Designing a helical minibinder against a DUF736 protein

The target is a DUF736 domain-containing protein from Alphaproteobacteria, and the sequence used here may be one domain of the full protein.

Target sequence: MMIGVFHSAQDSFTGQIRTLTLDAVVTLVPAPSNDSDNAPDWRVLLGDAETGSEIGAGWNRTGERAGAFVAVQIDDPAFAHPLRANLLRSMSRDDEHHLLWSRPTNRDRK

The starting design is a minibinder of 75 residues: NEEEIEKAERRIREIMRQIAEAAKDNPDLREYYTREVRDGLRELRASGSATASEFRSLLQFALVMLDELEEELKQ

The two are predicted to dock like this:
Amino acid sequence: MMIGVFHSAQDSFTGQIRTLTLDAVVTLVPAPSNDSDNAPDWRVLLGDAETGSEIGAGWNRTGERAGAFVAVQIDDPAFAHPLRANLLRSMSRDDEHHLLWSRPTNRDRK
Amino acid sequence: NEEEIEKAERRIREIMRQIAEAAKDNPDLREYYTREVRDGLRELRASGSATASEFRSLLQFALVMLDELEEELKQ
Repeated sequence: MMIGVFHSAQDSFTGQIRTLTLDAVVTLVPAPSNDSDNAPDWRVLLGDAETGSEIGAGWNRTGERAGAFVAVQIDDPAFAHPLRANLLRSMSRDDEHHLLWSRPTNRDRK
Repeated sequence: NEEEIEKAERRIREIMRQIAEAAKDNPDLREYYTREVRDGLRELRASGSATASEFRSLLQFALVMLDELEEELKQ
């Protein structure tokens, strides 16, 4: 399910998530450097980069066929499971990216 | 442009076939890796206003699903 459109600017992505129950401005900013292999590459903020509350994280991924994308996880007390999505390029010159949500499975119980 | 949309859709359907074949012996795995691509394609077509950009993003997503499936099958 395509749940958002994002645009890149310098070192961030800003966009909006819209579903039946969600309507929020969301910004991805670079995460601080960390020695952990599992450390996120992105902080996900509700609102803008300056004042937004942290609601999740993102990890840079590279697929052999898919190329580069960002795996995104967002959590909320109202969610039964964290929202997991991929931030994907449209293969366009305008830096437009789409956020695609996948339904959780038992593998997503983390 | 409808020609670019149709090209992207043909590629998406080919990737879905590859996923289905690779996971043919595991119906739960096959459903997991195909459902959002299949549902996304139906939604984009039903909207009547979806762009080639949206279809290309769905194609990249289908490729992510195939990459992840193949990684899981290596285990």

The site on the target combines strands and loops. The strands supply Met1, Met2, Phe69, Leu88, His98 and Leu100, a largely nonpolar set, while the loops include Gly63 to Ala66, Ser90 to Ser92, and Ser102 to Thr105. Helix 3 of the binder lies across the strands and reaches the first two loops, and helix 2 meets the third. All structures and effects on binding described here are computed, so they are plausible estimates rather than measurements. Each round makes one or more changes to the parent sequence, meaning the best design so far.

1. When E43I/S53Y is introduced into the parent sequence, predicted binding holds steady. On binder helix 3, Ser53 hydrogen-bonds to target Ser90, whereas the larger tyrosine rests against target Ser92, Arg93, Glu96 and His98 and hydrogen-bonds to the last two. Nearby, binder Glu54 and Ser57 lose packing, and on helix 2, Ile43 gives up a faint contact with target Met1. Gains and losses may cancel, and neither change is kept.

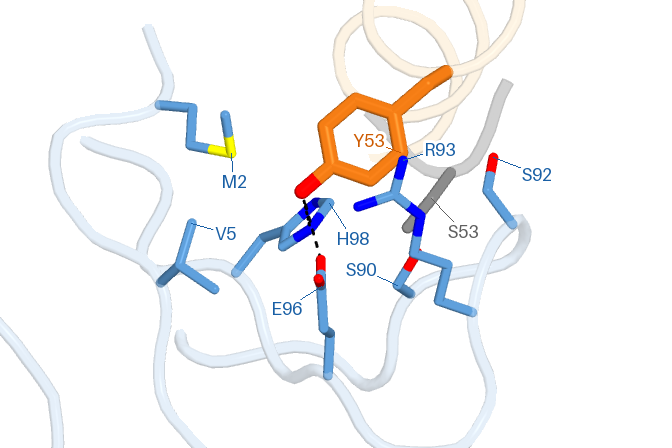
S53Y is shown with the old side chain in gray, the new one in orange, and target residues, including Ser90, Ser92, Glu96 and His98, in blue. Dashes in these pictures mark polar contacts in a single prediction; the text goes by what most predictions agree on, which may be fewer bonds.

2. Binding under S57Q is predicted to be severely impaired. Ser57, on binder helix 3, sits against target His98 and hydrogen-bonds to it. With glutamine there, the binder cannot be placed reliably on the target. Glutamine can also form hydrogen bonds, so its extra length is the likelier problem. Serine stays.

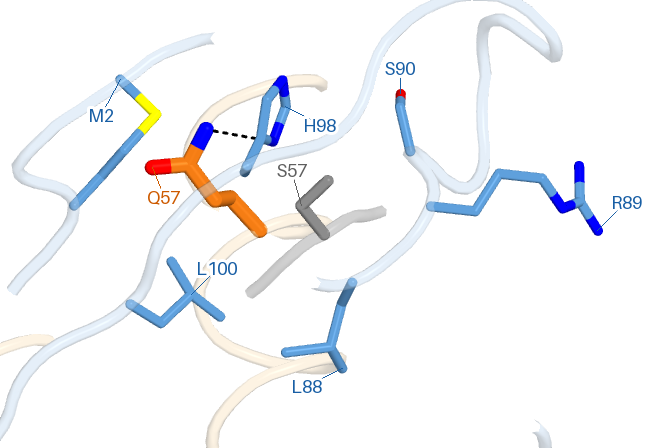
S57Q is shown with target Leu88, Ser90, His98 and Leu100.

3. The next variant, Q60V/D67Y, is expected to bind far more weakly than the parent sequence. On binder helix 3, Gln60 hydrogen-bonds to the target backbone at Ala66, Ala68 and Arg89. Binder Asp67 does so from Glu64 to Ala66 and also forms a salt bridge with target Arg65. Valine has no polar side chain and tyrosine is bulky and uncharged, so either could explain why no dependable complex emerges. Both are discarded.

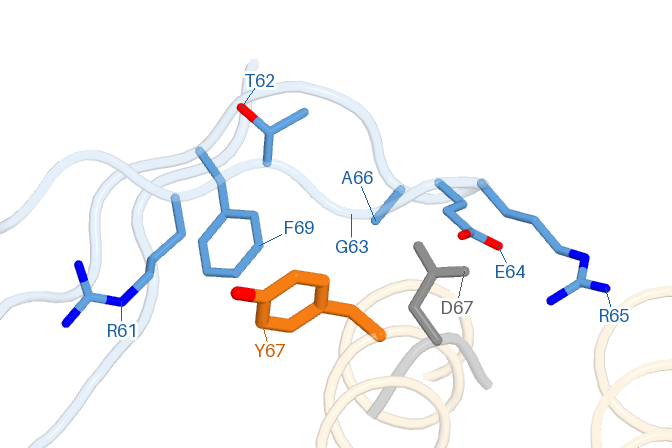
D67Y is shown beside target Gly63, Glu64, Arg65 and Ala66.

4. The complex with the E36Y variant is modelled as much less tight than that of the parent sequence. Glu36, on binder helix 2, forms a salt bridge with target Arg103 and hydrogen-bonds to the target backbone at Met1 and Arg103. The variant has no convincing bound arrangement, plausibly because a neutral ring cannot replace this carboxylate. The change is dropped.

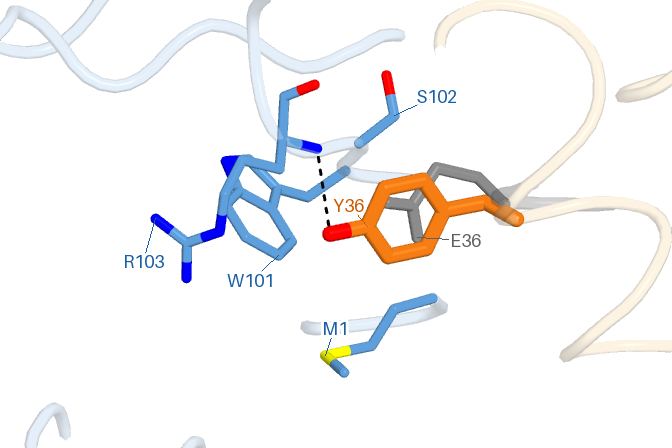
E36Y is shown with target Met1, Trp101, Ser102 and Arg103.

5. When L66F is introduced, computed binding stays about level. Leucine and phenylalanine at this helix 3 position both lie against target Arg65, while binder Glu72 loses its packing with target Arg107 in the variant. The ring seems to offer little that leucine does not already provide, and Leu66 remains in the binder.

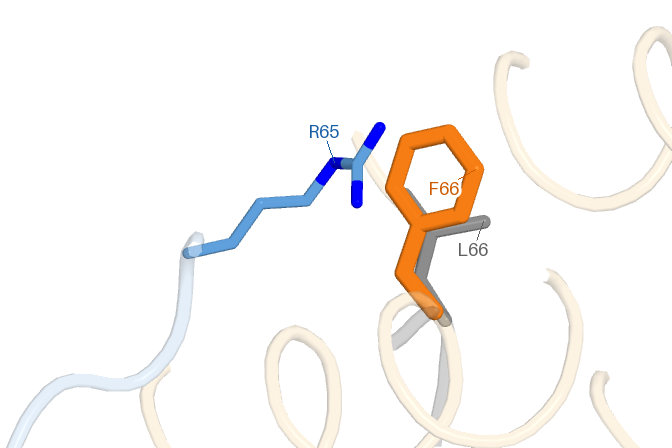
L66F is shown next to target Arg65.

6. Predicted binding under R35K is greatly impaired. Arg35, on binder helix 2, lies against target Arg103 despite their shared positive charge, and with lysine the binder's placement becomes uncertain. Arginines can stack through their flat guanidinium groups, which lysine lacks, so shape may matter more than charge here. Arginine is retained.

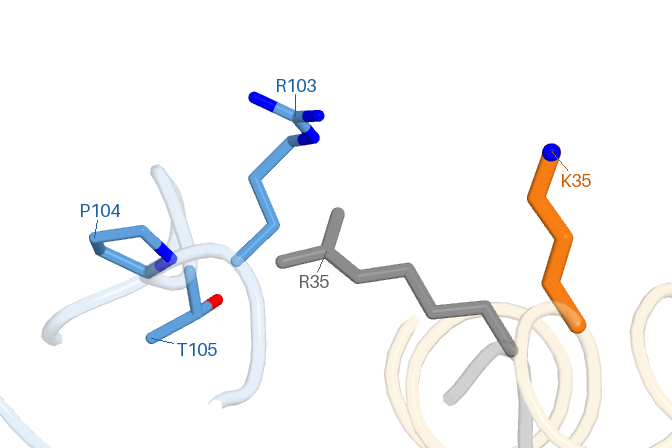
R35K is shown with target Arg103, Pro104 and Thr105.

7. This round tests R13E/R56N, which is predicted to bind more strongly than the parent sequence. Arg56, on binder helix 3, only grazes target Ser90 and Met91, whereas asparagine hydrogen-bonds to the Ser90 backbone and packs against Met91. Binder Tyr32 gains packing with target Arg103, although the links from binder Ser53 to target Ser90 and from binder Glu72 to target Arg107 are lost. Position 13, on helix 1, has no lasting target contact in either form. The contacts point toward the asparagine, but its effect is not isolated. Both changes enter the parent sequence.

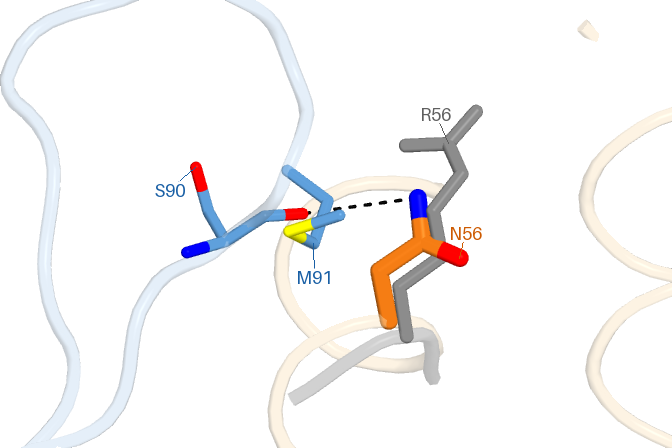
R56N is shown beside target Ser90 and Met91.

8. The L63S/V64Y variant is expected to form a far looser complex than the parent sequence. On binder helix 3, Leu63 covers target Arg65 and Ala66, and Val64 meets target Ala66 and Phe69. No trustworthy bound structure is obtained for the variant. Serine removes nonpolar surface and tyrosine may crowd the site, but the two effects cannot be separated. Neither change is kept.

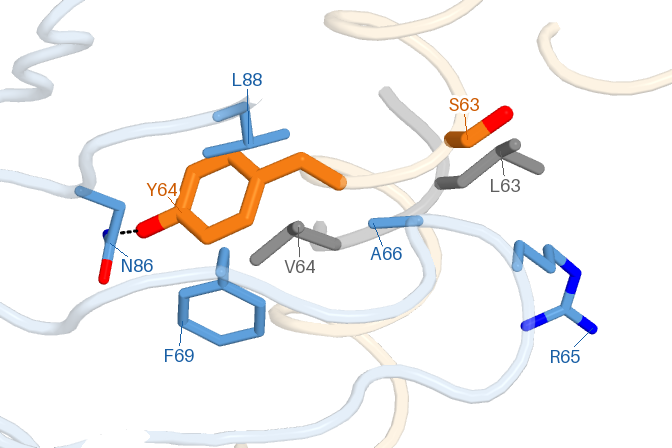
L63S/V64Y is shown with target Arg65, Ala66, Phe69, Asn86 and Leu88.

9. When R35Q is introduced into the parent sequence, modelled binding declines. Glutamine packs against target Arg103 and removes the close approach of like charges, which might look helpful. Together with the lysine result, however, this suggests that the guanidinium group of binder Arg35 offers something neither replacement supplies. Arginine again stays.

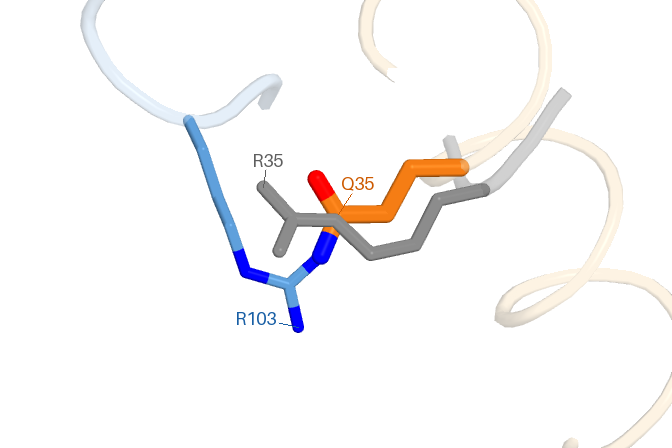
R35Q is shown next to target Arg103.

10. Binding under L63I is computed to be sharply impaired. Binder Leu63 rests on target Arg65 and Ala66, and its isomer leaves the binder without a well-defined position on the target. Isoleucine is similarly hydrophobic but branches closer to the backbone, so the fit against this loop probably depends on shape. The change is discarded.

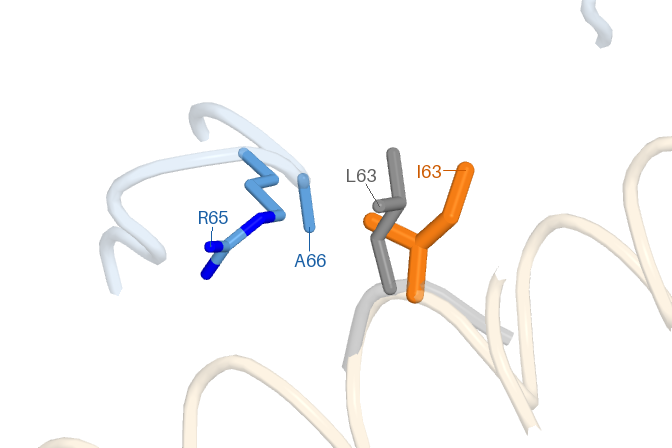
L63I is shown with target Arg65 and Ala66.

11. With F61M, the binder is predicted to bind more weakly than the parent sequence. Phe61, on binder helix 3, packs against target Leu88, Leu100 and Ser102, while methionine only brushes that area. The binder shifts, gaining contact with target Met91 as its Tyr32 and Glu36 lose contacts with target Arg103. The rigid ring may help seat both helices, and it is retained.

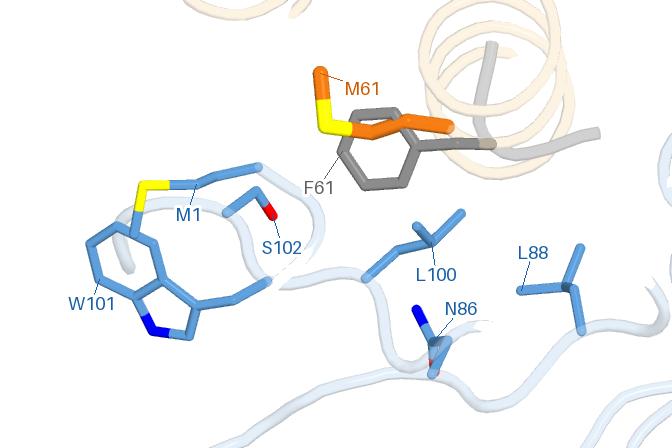
F61M is shown among target Met1, Leu88, Leu100, Trp101 and Ser102.

12. The complex with the E36N/S57T variant is modelled as far less tight than that of the parent sequence. Binder Asn36 still touches target Ser102 but lacks the salt bridge and backbone hydrogen bond to target Arg103, and binder Tyr32 also lets go of that arginine. Binder Thr57 keeps the hydrogen bond to target His98 and adds packing with Leu100. Loss of the carboxylate is the likelier cause, in line with round 4, though threonine may contribute. Both changes are dropped.

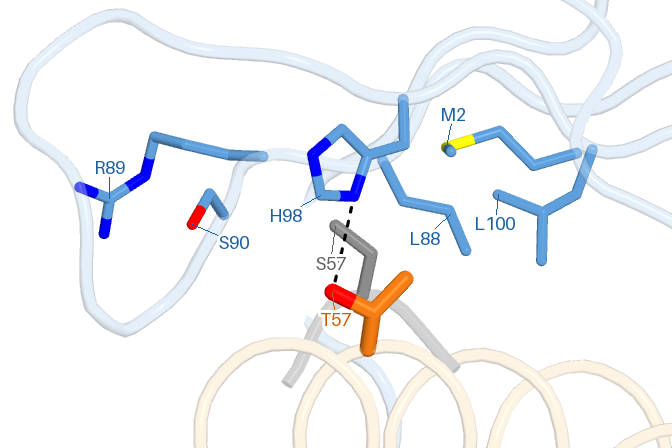
S57T is shown with target Arg89, Ser90, His98 and Leu100.

13. When S53D is introduced, predicted binding improves. In the parent sequence, binder Ser53 hydrogen-bonds to target Ser92. Aspartate bonds to target Ser90 and Ser92 and to the backbone of Met91 and Ser92. A carboxylate is well suited to a loop offering hydroxyl and amide donors, which apparently outweighs the nearby negative charge of target Glu96 and the loss of bonds elsewhere to the backbone of target Arg89. S53D is carried forward.

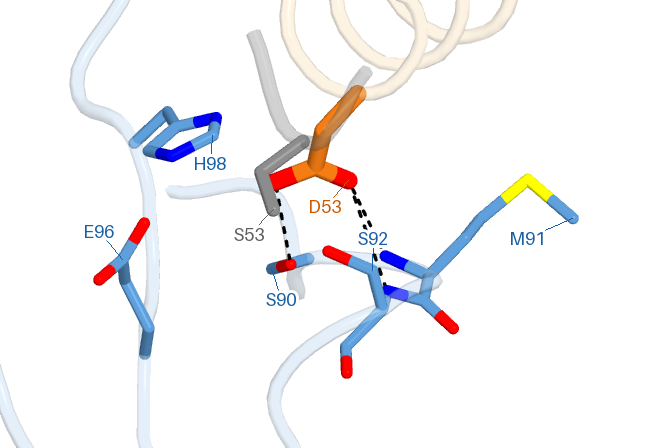
S53D is shown with target Ser90, Met91, Ser92 and Glu96.

14. Binding under E54L/V64I is expected to be improved. On binder helix 3, Glu54 packs against target Met2, and leucine reaches His98 as well. Binder Ile64 keeps valine's contacts with target Ala66 and Phe69 and extends to Asn86, while binder Gln75 loses a hydrogen bond to target Arg107. Both changes plausibly improve packing over the strands, and neither can be credited alone. Both join the parent sequence.

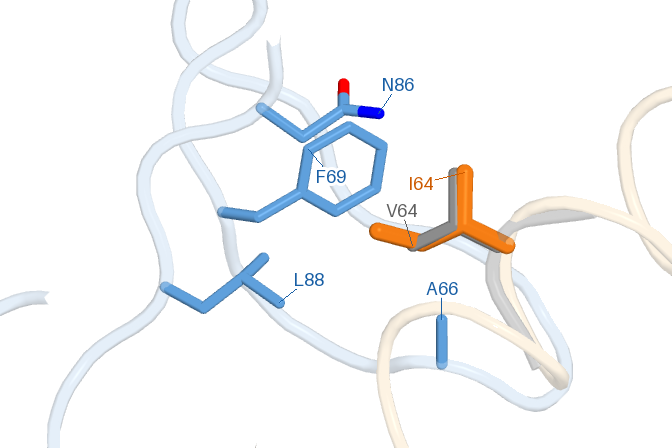
V64I is shown with target Ala66, Phe69, Asn86 and Leu88.

15. Next comes E70D, which is computed to bind far more weakly than the parent sequence. Either acid at this helix 3 position forms a salt bridge with target Arg65, and the only new contact is between binder Gln60 and target Ala66. The contacts do not explain so large a decline. Glutamate stays.

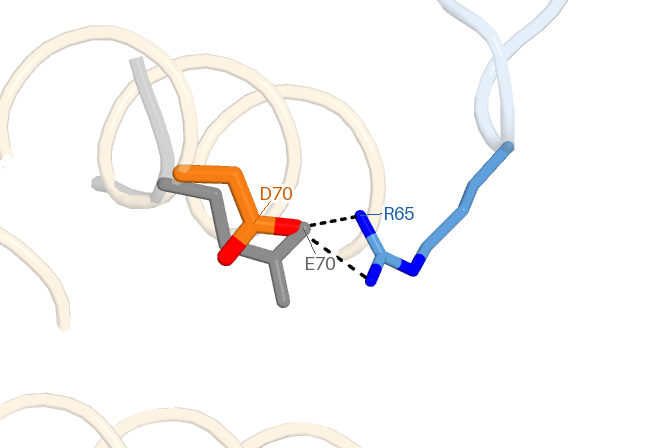
E70D is shown next to target Arg65.

16. The K7R/R11M variant is predicted to hold the target much less tightly than the parent sequence does. Both positions lie on binder helix 1 and make no persistent target contact before or after. Binder Tyr32 loses its packing and backbone hydrogen bond with target Arg103, which suggests an indirect effect, but the cause is unclear. Neither change is kept.

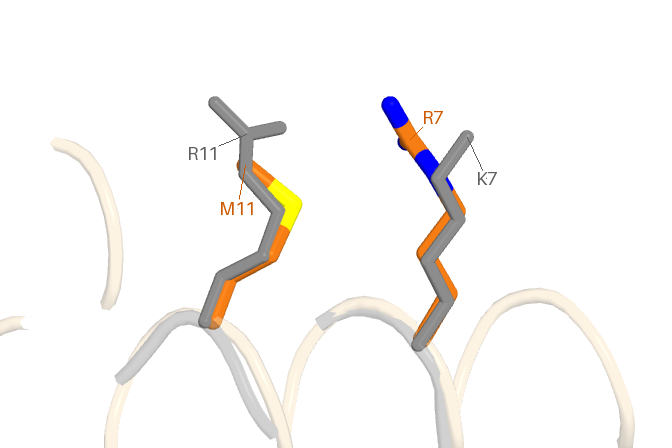
K7R/R11M is shown on the binder, with no target residue close enough to be drawn.

17. When D53A/L54D is introduced, expected binding declines steeply. Alanine cannot make the hydrogen bonds from binder Asp53 to the target loop at Ser90 to Ser92, and aspartate puts a charge where binder Leu54 meets target Met2 and His98. Either could account for the absence of a reliably modelled complex. The parent sequence is unchanged.

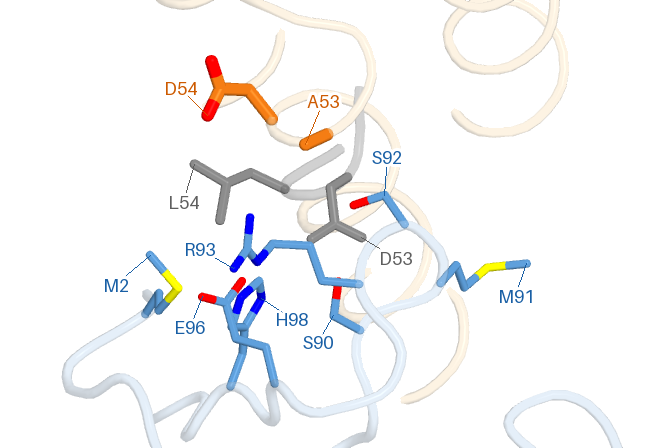
D53A/L54D is shown with target Met2, Ser90, Met91, Ser92 and His98.

18. Predicted binding under L58Y/E70K is roughly preserved. Leu58, on binder helix 3, scarcely reaches target Leu100, whereas tyrosine packs against target Met2 and Leu100 and hydrogen-bonds to the Met2 backbone. Binder Lys70 lies against target Arg65, replacing a salt bridge with neighboring positive charges. A gain at one position may offset a loss at the other, but neither is tested alone, and neither is kept.

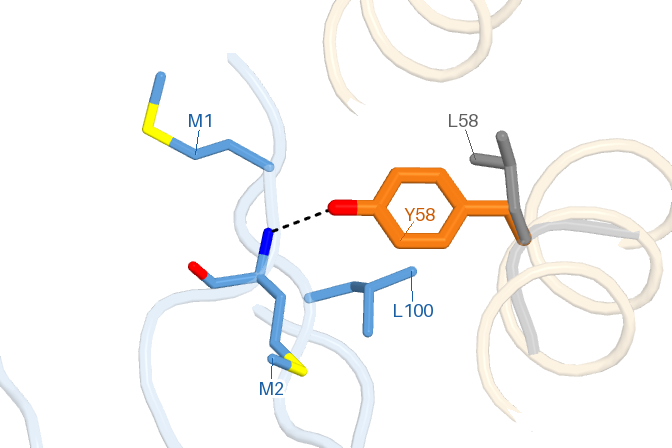
L58Y is shown with target Met1, Met2 and Leu100.

19. The complex with the E43N/N56T variant is modelled as about as tight as that of the parent sequence. Binder Glu43 packs against target Met1, which the shorter asparagine only skims. Binder Thr56 touches target Met91 just as asparagine does, and binder Gln60 gains contact with target Ala66. These modest differences seem to be tolerated, and the parent sequence stands.

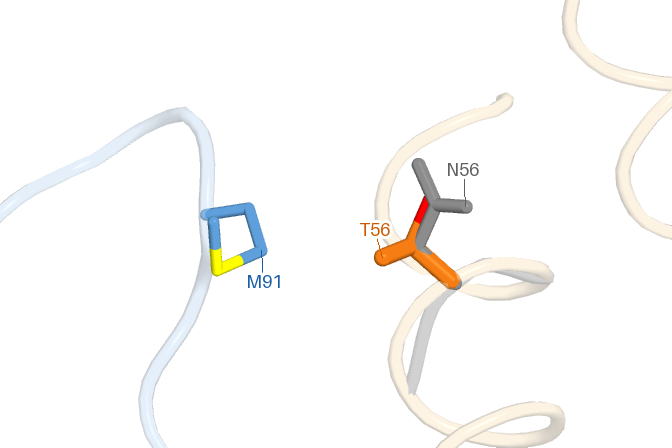
N56T is shown beside target Met91.

The best design is the one reached in round 14. It carries R13E/S53D/E54L/R56N/V64I and is predicted to bind far better than the starting design, with a confidently modelled interface.

Final sequence: NEEEIEKAERRIEEIMRQIAEAAKDNPDLREYYTREVRDGLRELRASGSATADLFNSLLQFALIMLDELEEELKQ

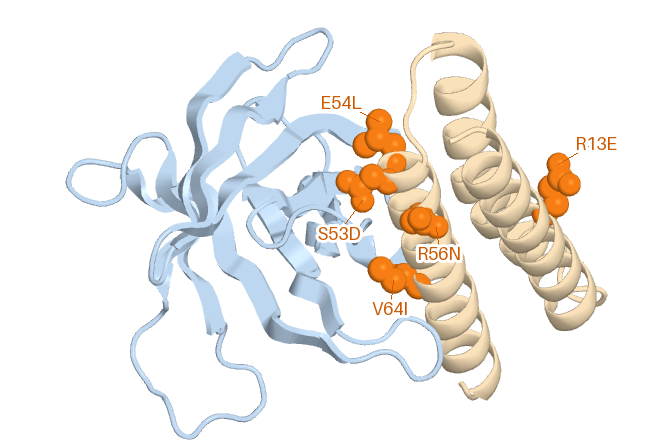
The whole final complex is shown with the target in pale blue, the binder in pale orange, and the side chains that differ from the start as orange spheres.

The predictions favor a binder whose helix 3 sets nonpolar side chains against the target's strands and has an aspartate at each flanking loop. Binder Asp53 engages target Ser90 to Ser92, binder Asp67 engages target Glu64 to Ala66, and Gln60 between them bonds to the target backbone. The favored packing comes from the binder's aromatic Phe61 and its Leu63, along with Leu54 and Ile64, which are supported as a pair. Position 57 appears to need a small side chain that can hydrogen-bond to target His98, while position 56 accepts asparagine or threonine beside target Met91. On helix 2, the predictions favor Glu36 and Arg35 around target Arg103, accompanied by binder Tyr32 and Asp39, which are never varied.

The predictions argue against removing the binder's carboxylate at position 36 and, on the evidence of paired changes, those at 53 and 67. They also disfavor a long side chain at 57 and methionine in place of the ring at 61. Even mild-looking changes call for care, since R35K, L63I, E70D and the remote pair K7R/R11M each bring a large loss in predicted binding.